Binder replacements against a Streptomyces phage head-tail adaptor

The target was a phage head-tail adaptor from Streptomyces.

Target sequence: MLLLPTDDVTILTRPEATRDRQNNRVVDWSDAERTTYRARVQFLSSTETEQQGDQVITDLEVFLPPEAVVTAVDQAEVDGVTYRVHGKPQVQRGAGPIAQLDHMRIVLREVTG

Starting minibinder sequence: SMTIAEILEKGKERFEELAEEDPKYSGYLEMIFDVVKKTVEEGDYTPAEAAQIVEDGVQFYLNFLKNRQ

Co-folded model of the target and the binder:
Amino acid sequence: MLLLPTDDVTILTRPEATRDRQNNRVVDWSDAERTTYRARVQFLSSTETEQQGDQVITDLEVFLPPEAVVTAVDQAEVDGVTYRVHGKPQVQRGAGPIAQLDHMRIVLREVTG
Amino acid sequence: SMTIAEILEKGKERFEELAEEDPKYSGYLEMIFDVVKKTVEEGDYTPAEAAQIVEDGVQFYLNFLKNRQ
Repeated sequence: MLLLPTDDVTILTRPEATRDRQNNRVVDWSDAERTTYRARVQFLSSTETEQQGDQVITDLEVFLPPEAVVTAVDQAEVDGVTYRVHGKPQVQRGAGPIAQLDHMRIVLREVTG
Repeated sequence: SMTIAEILEKGKERFEELAEEDPKYSGYLEMIFDVVKKTVEEGDYTPAEAAQIVEDGVQFYLNFLKNRQ
């Protein structure tokens, strides 16, 4: 059980790929299985790229229950905004008297611009 | 001989020092200490047990650093 949650976070499990008319693998995220967790969400960073069209990269740090099912190819929705899971989700466990620290830590990334 | 409140105050200072050493984890350290503090304040722990809980929070973070990547 996660202590001190702040928000609902919905994980969109990457759906099974299908094939388009050119036999390319295609993922339709409207088919994603959605699972909502109480989570702690914290702002991690916001950076601008110097490429044409100026992009903003926003990263959130999210702490989920340790039993959450999340992979690096999944997406997540927080407050109506969709993020990609960035990097490898990692389960961290408190040893000994503080099992209350057990959680999964993920980073969520959105690119706008 | 330290009180629960003094233990938590010293714990907070320790977590702040760790955040200064690696600011990209300051949010993570804040979360860990918030959990430690709530656990100690809501629990029925002796001062010795509270001090161990604070130390366990620090070791949790250090283990995360060791195992990250």

All structures and outcomes here were predicted by a model, and none was tested experimentally.

With M31Q, the first mutant, the predicted complex seemed more loosely bound. Met31, in the binder's second helix, had rested against target Arg40, Phe63 and His103. The glutamine mutant could not be placed reliably on the target, so its contacts offered no explanation. The starting design remained the running best.

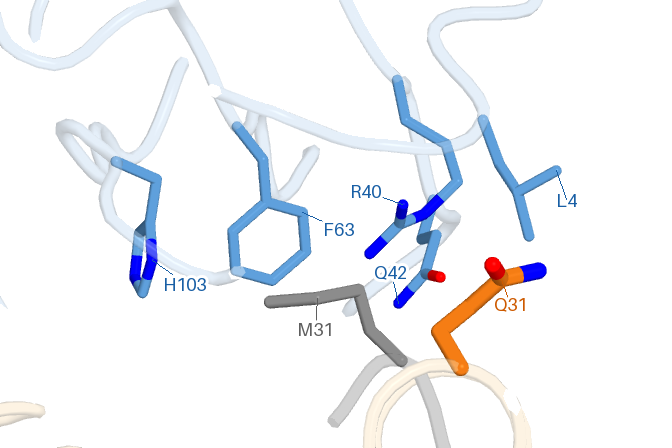
M31Q, with the old side chain in gray, the new one in orange and target residues including Arg40, Phe63 and His103 in blue. Throughout, dashed lines are the polar contacts of just the one model drawn; only those that persist from model to model count as bonds in the text.

Versus the running best, the Y45T mutant was predicted to be about an equally good binder. Neither tyrosine nor threonine at this binder loop position kept a consistent contact with the target, which may explain the tolerance. Binder Met31 lost touch with target His103 at no apparent cost. Tyr45 was retained.

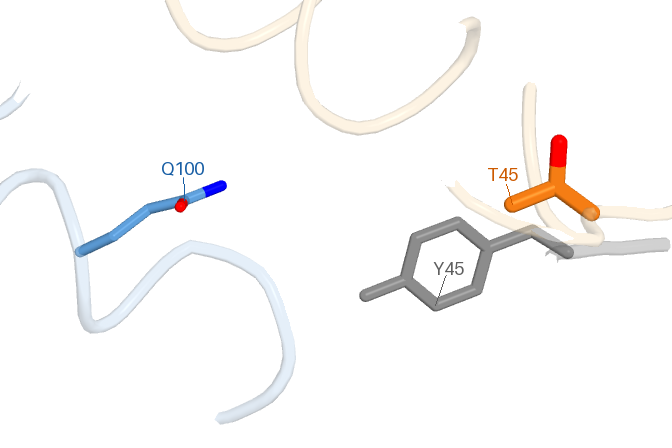
Y45T, shown with target Gln100.

According to the model, D34S likely diminished binding. Asp34, in the second helix, had formed a salt bridge with target Arg40, which an uncharged serine cannot do. That was a plausible cause, although the mutant's position on the target was too uncertain to confirm it. The replacement was dropped.

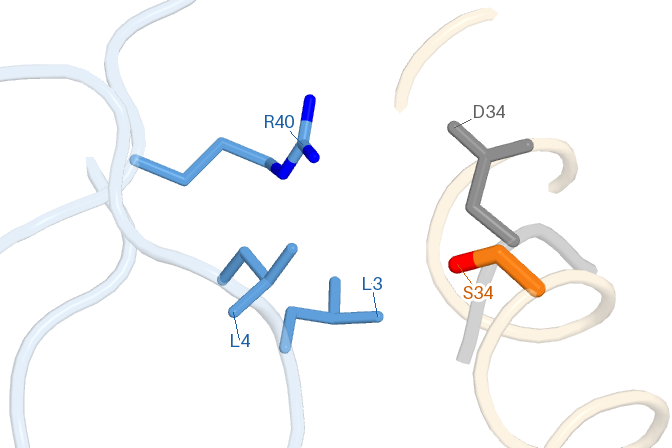
D34S, shown with target Leu3, Leu4 and Arg40.

Predicted affinity for G57A was an improvement over the running best. Gly57, in the binder's third helix, had only grazed target Ile98, and alanine lightly brushed Leu101 as well. Binder Tyr45 now met target Pro97 and binder Phe60 met Ile98, while binder Met31 left target His103. Alanine favors a helix more than glycine does and may have steadied the binder against this nonpolar patch. G57A was carried forward.

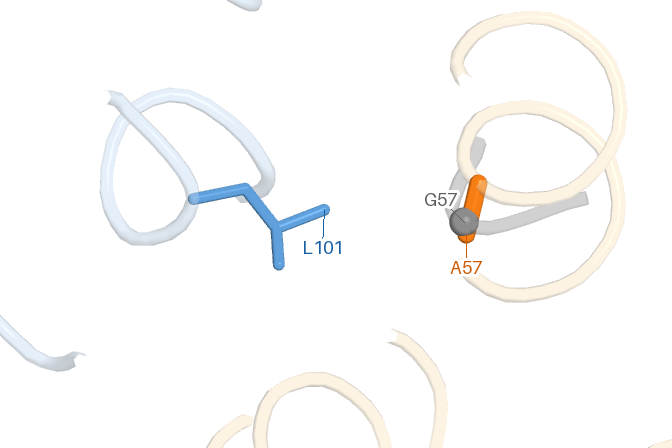
G57A, shown with target Leu101.

When F64T was made in this binder, computed binding went down sharply. Phe64, in the third helix, had lain against target Gln90 and Gln92, whereas threonine scarcely reached Gln92. A short, branched side chain probably could not cover the surface that the flat ring had covered. Phe64 stayed.

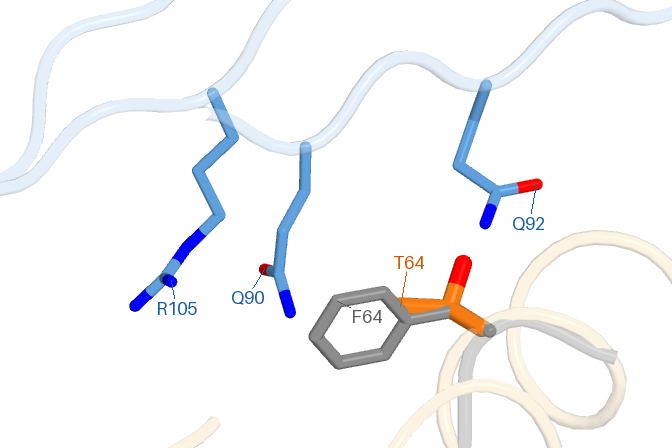
F64T, shown with target Gln90, Gln92 and Arg105.

With M31L, the modelled complex seemed far more loosely bound. Leucine kept methionine's contacts with target Arg40 and Phe63 and added Leu2, but the salt bridge from binder Asp34 to Arg40 disappeared. The branched side chain may have fitted less well beside Arg40 than flexible methionine, though the contacts did not account for so large a decline. Met31 was kept.

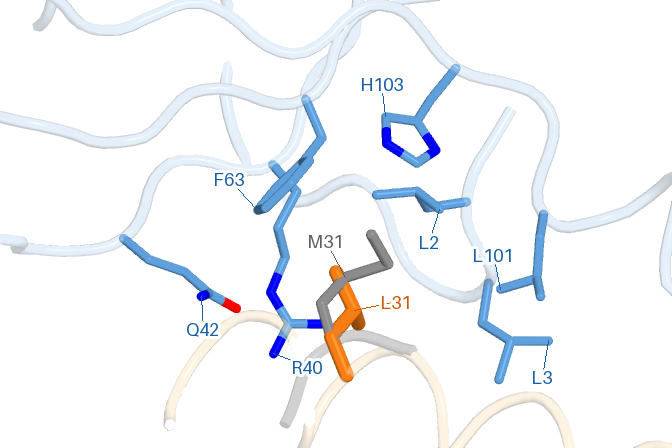
M31L, shown with target residues including Leu2, Arg40 and Phe63.

Compared with the running best, the R68S mutant was predicted to be the stronger binder. Arg68, near the end of the third helix, had made only glancing contact with target Gln90. Serine formed a hydrogen bond to it, suggesting that a short hydroxyl side chain suited this amide better than a long, charged one. R68S joined G57A in the running best.

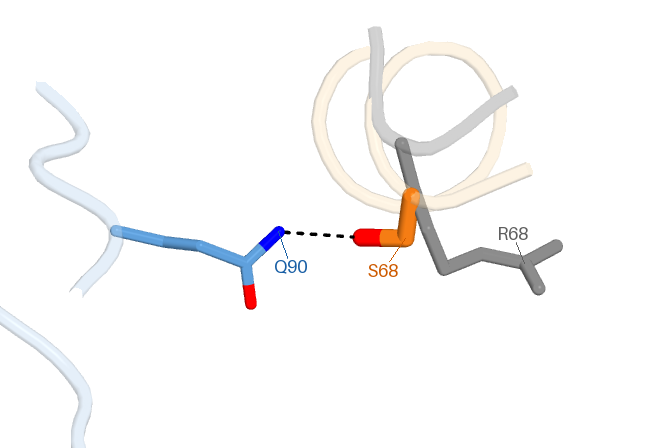
R68S, shown with target Gln90.

From what the model said, L62D likely had no effect on binding. Position 62 lay in the binder's third helix, and neither leucine nor aspartate there engaged the target consistently. That probably explained why a new charge mattered so little. The replacement was not taken up.

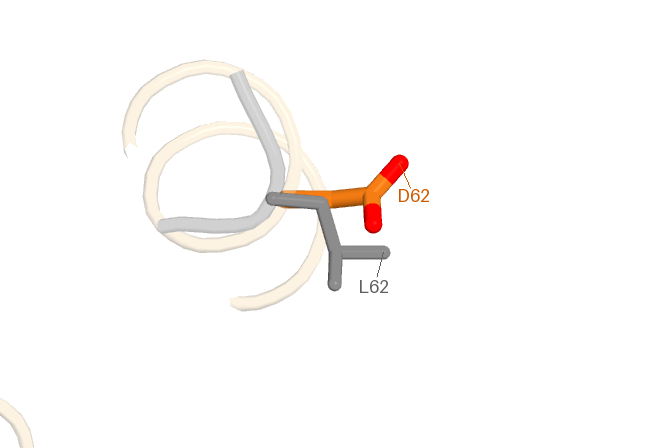
L62D, with no target residue close enough to be drawn.

Predicted affinity for M31W showed a decline from the running best. Tryptophan kept the contacts with target Arg40 and Phe63, added Leu2 and His103, and hydrogen-bonded to the backbone of Leu3. Binder Thr39 also settled against target Gln100. However, binder Tyr28 lost its backbone hydrogen bond to target Glu61 and its contact with Arg105, and binder Asp34 lost its salt bridge. In this design, disturbance of the neighbors apparently outweighed the large ring's gains, and the replacement was dropped.

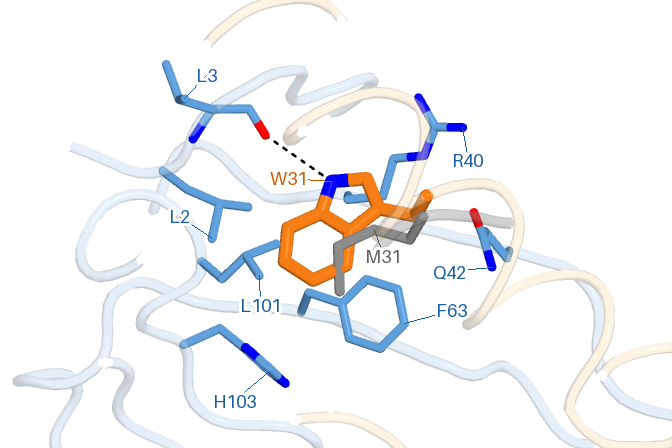
M31W, shown with target residues including Leu2, Leu3, Arg40, Phe63 and His103.

When F64L was introduced, expected binding fell steeply. In the running best, Phe64 spanned target Gln90, Gln92 and Arg105, but leucine reached only Gln92. Hydrophobic character alone seemed insufficient, perhaps because a broad ring lies better against flat amide and guanidinium groups. Phe64 was retained.

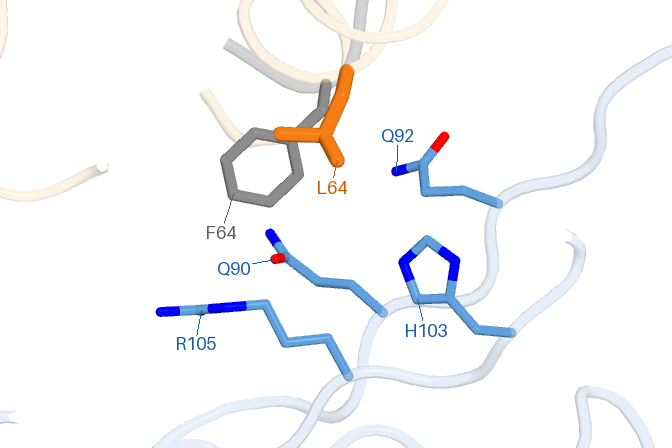
F64L, shown with target Gln90, Gln92, His103 and Arg105.

With F64Y, the complex seemed less tightly bound in the prediction. Tyrosine still leaned on target Gln92, but met Gln90 and Arg105 through hydrogen bonds where phenylalanine had simply lain against them. Those bonds may not have repaid the cost of taking the hydroxyl out of water. The running best was unchanged.

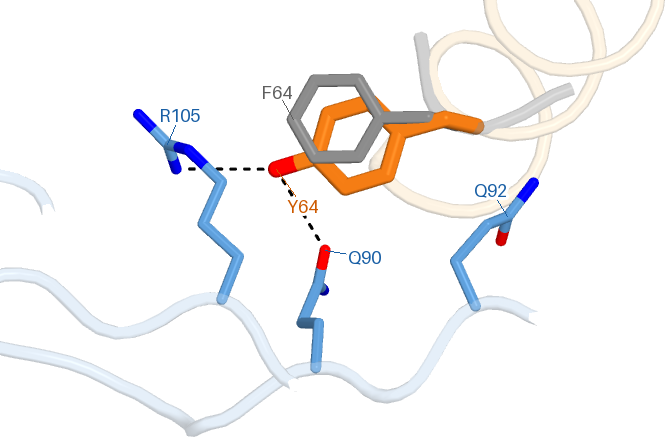
F64Y, shown with target Gln90, Gln92 and Arg105.

Versus the running best, the M31E mutant was modelled as the weaker binder. Glutamate made a salt bridge with target Arg40 and touched Met1, but left Phe63, and the binder shifted on the target. Binder Tyr25 gained a hydrogen bond to target Glu61, while binder Thr39 and Ala57 settled on Pro97 and Ile98, respectively. Hydrogen bonds from binder Gly27 to target Gln42, and from binder Tyr28 to target Glu61 and His103, were lost. The new charge pair seemed to come at the expense of a better arrangement, and M31E was discarded.

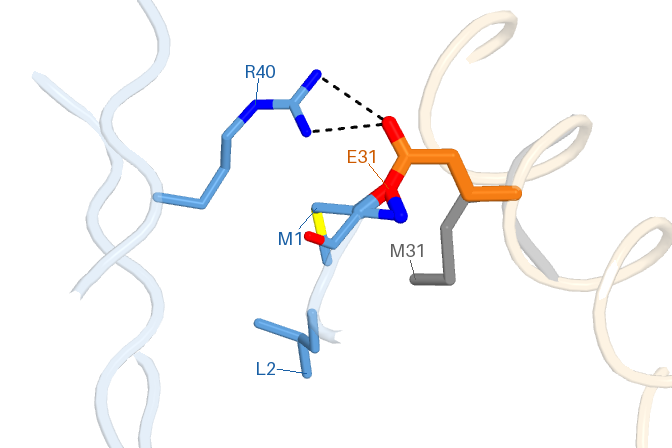
M31E, with the old binder laid onto the new pose beside target Met1, Leu2 and Arg40.

The model indicated that Y28W likely diminished binding greatly. Tyr28, in the second helix, had nestled against target Phe63, His103 and Arg105, with a hydrogen bond to His103 and a backbone hydrogen bond to Glu61. Tryptophan merely rested against His103. It was probably the wrong shape for this site, and it lacked tyrosine's hydroxyl. Tyr28 stayed.

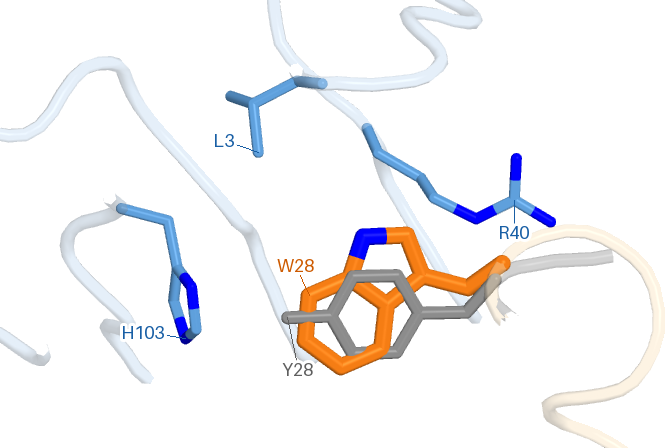
Y28W, with the old binder laid onto the new pose beside target Leu3, Arg40 and His103.

Computed affinity for F64S declined from the running best. Serine kept contact with target Gln92 but gave up Gln90 and Arg105. Binder Asn67 gained a hydrogen bond to Gln92, while binder Tyr28 lost its backbone bond to target Glu61. The missing ring was again the likely cause, and the replacement was dropped.

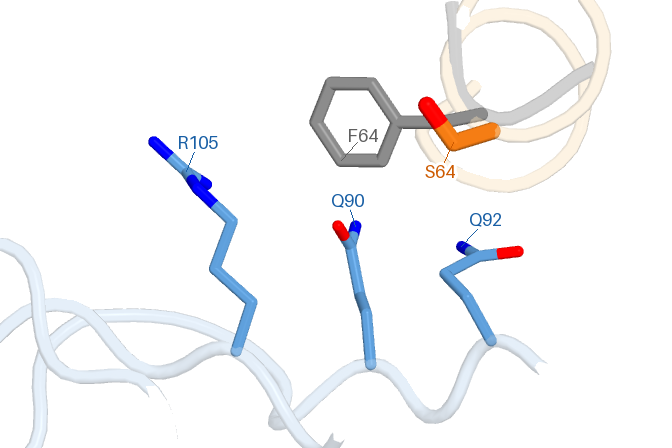
F64S, shown with target Gln90, Gln92 and Arg105.

When F64N was made, predicted binding went down. Asparagine likewise touched target Gln92 without reaching Gln90 or Arg105, so it presumably covered too little surface. The contacts did not explain why serine and asparagine cost less than leucine. Phe64 was kept.

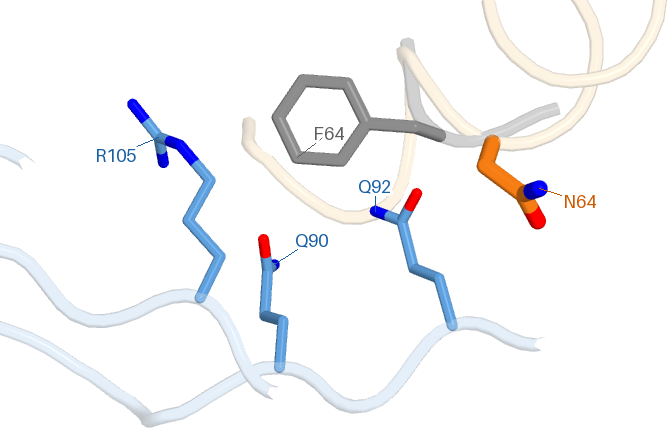
F64N, shown with target Gln90, Gln92 and Arg105.

With T39I, the modelled complex seemed far more tightly bound. Thr39, in the second helix, had hydrogen-bonded to target Gln100. Isoleucine gave up that bond and lay against both Pro97 and Gln100, in a helical stretch of the target. Covering the nonpolar proline ring was probably worth more than a hydrogen bond for which water could compete. T39I was carried forward with G57A and R68S.

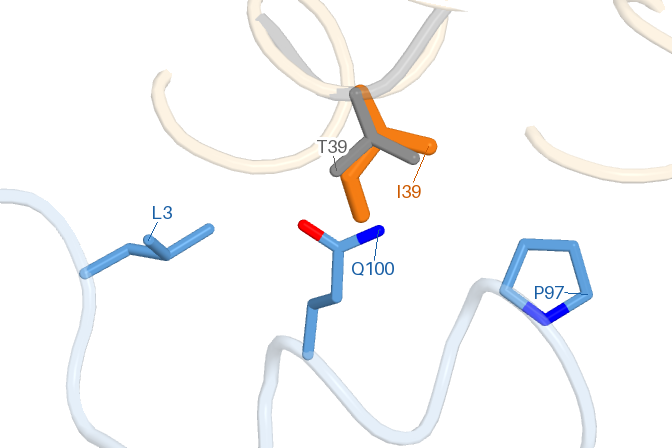
T39I, shown with target Leu3, Pro97 and Gln100.

Against the running best, the Y28A mutant was predicted to be a much weaker binder. Alanine touched only target Phe63, losing the contacts with His103 and Arg105 and the hydrogen bonds to His103 and Glu61. Together with Y28W, this suggested that the site depended on tyrosine's particular shape and bonding. Tyr28 was retained.

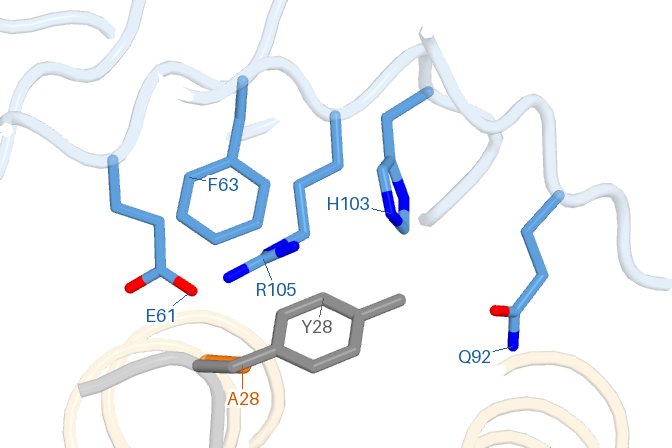
Y28A, shown with target residues including Glu61, Phe63, His103 and Arg105.

By the model's account, M31W, repeated now that Ile39 was present, likely had no appreciable effect on binding. Tryptophan kept target Arg40 and Phe63, added Leu2, Leu101 and His103, and hydrogen-bonded to the Leu3 backbone. Binder Asp34 again lost its salt bridge, and binder Lys38 left target Leu4. This time binder Tyr28 kept its contacts, which may be why gains and losses balanced. Met31 stayed.

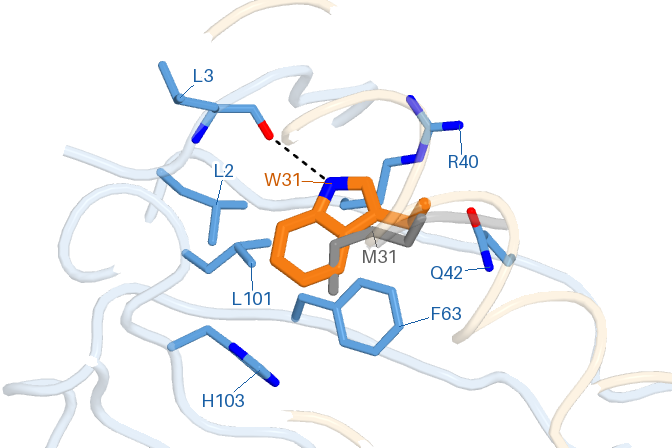
M31W, shown with target residues including Leu2, Leu3, Arg40, Phe63, Leu101 and His103.

The best design overall carried T39I, G57A and R68S. It was predicted to bind far better than the starting design, and its interface was modelled with confidence.

Final sequence: SMTIAEILEKGKERFEELAEEDPKYSGYLEMIFDVVKKIVEEGDYTPAEAAQIVEDAVQFYLNFLKNSQ

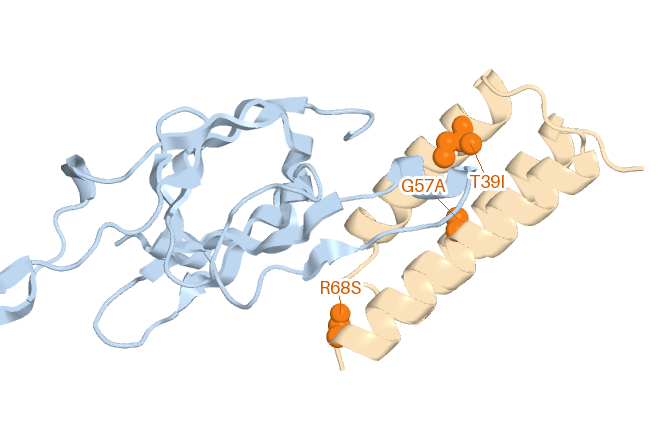
The whole final complex, with the target in pale blue, the binder in pale orange and the side chains that differ from the start as orange spheres.

For this target, the predictions favored tyrosine at binder position 28, against target Phe63, His103 and Arg105, and phenylalanine at 64, against Gln92 and Arg105. They also favored nonpolar cover for the target stretch from Pro97 to Leu101, with isoleucine at binder position 39 and alanine at 57. Binder Ile32, Val35, Tyr45, Ile53, Asp56 and Phe60 touched that stretch too, but of these only Tyr45 was varied, before it made contact. Beside target Arg40, flexible methionine at 31 and acidic aspartate at 34 were not bettered. Binder Ser68 supplied a small hydrogen-bonding partner for target Gln90, and binder Gly27 made a backbone hydrogen bond to Gln42.

The predictions disfavored tryptophan or alanine at binder position 28, serine at 34, glutamine, glutamate or leucine at 31, and every replacement tried at 64, even tyrosine. Tryptophan at 31 was at best neutral, and replacements at positions out of contact brought nothing. On the whole, added contacts were favored when they left the interactions of binder Tyr28 and Asp34 and the ring of Phe64 in place.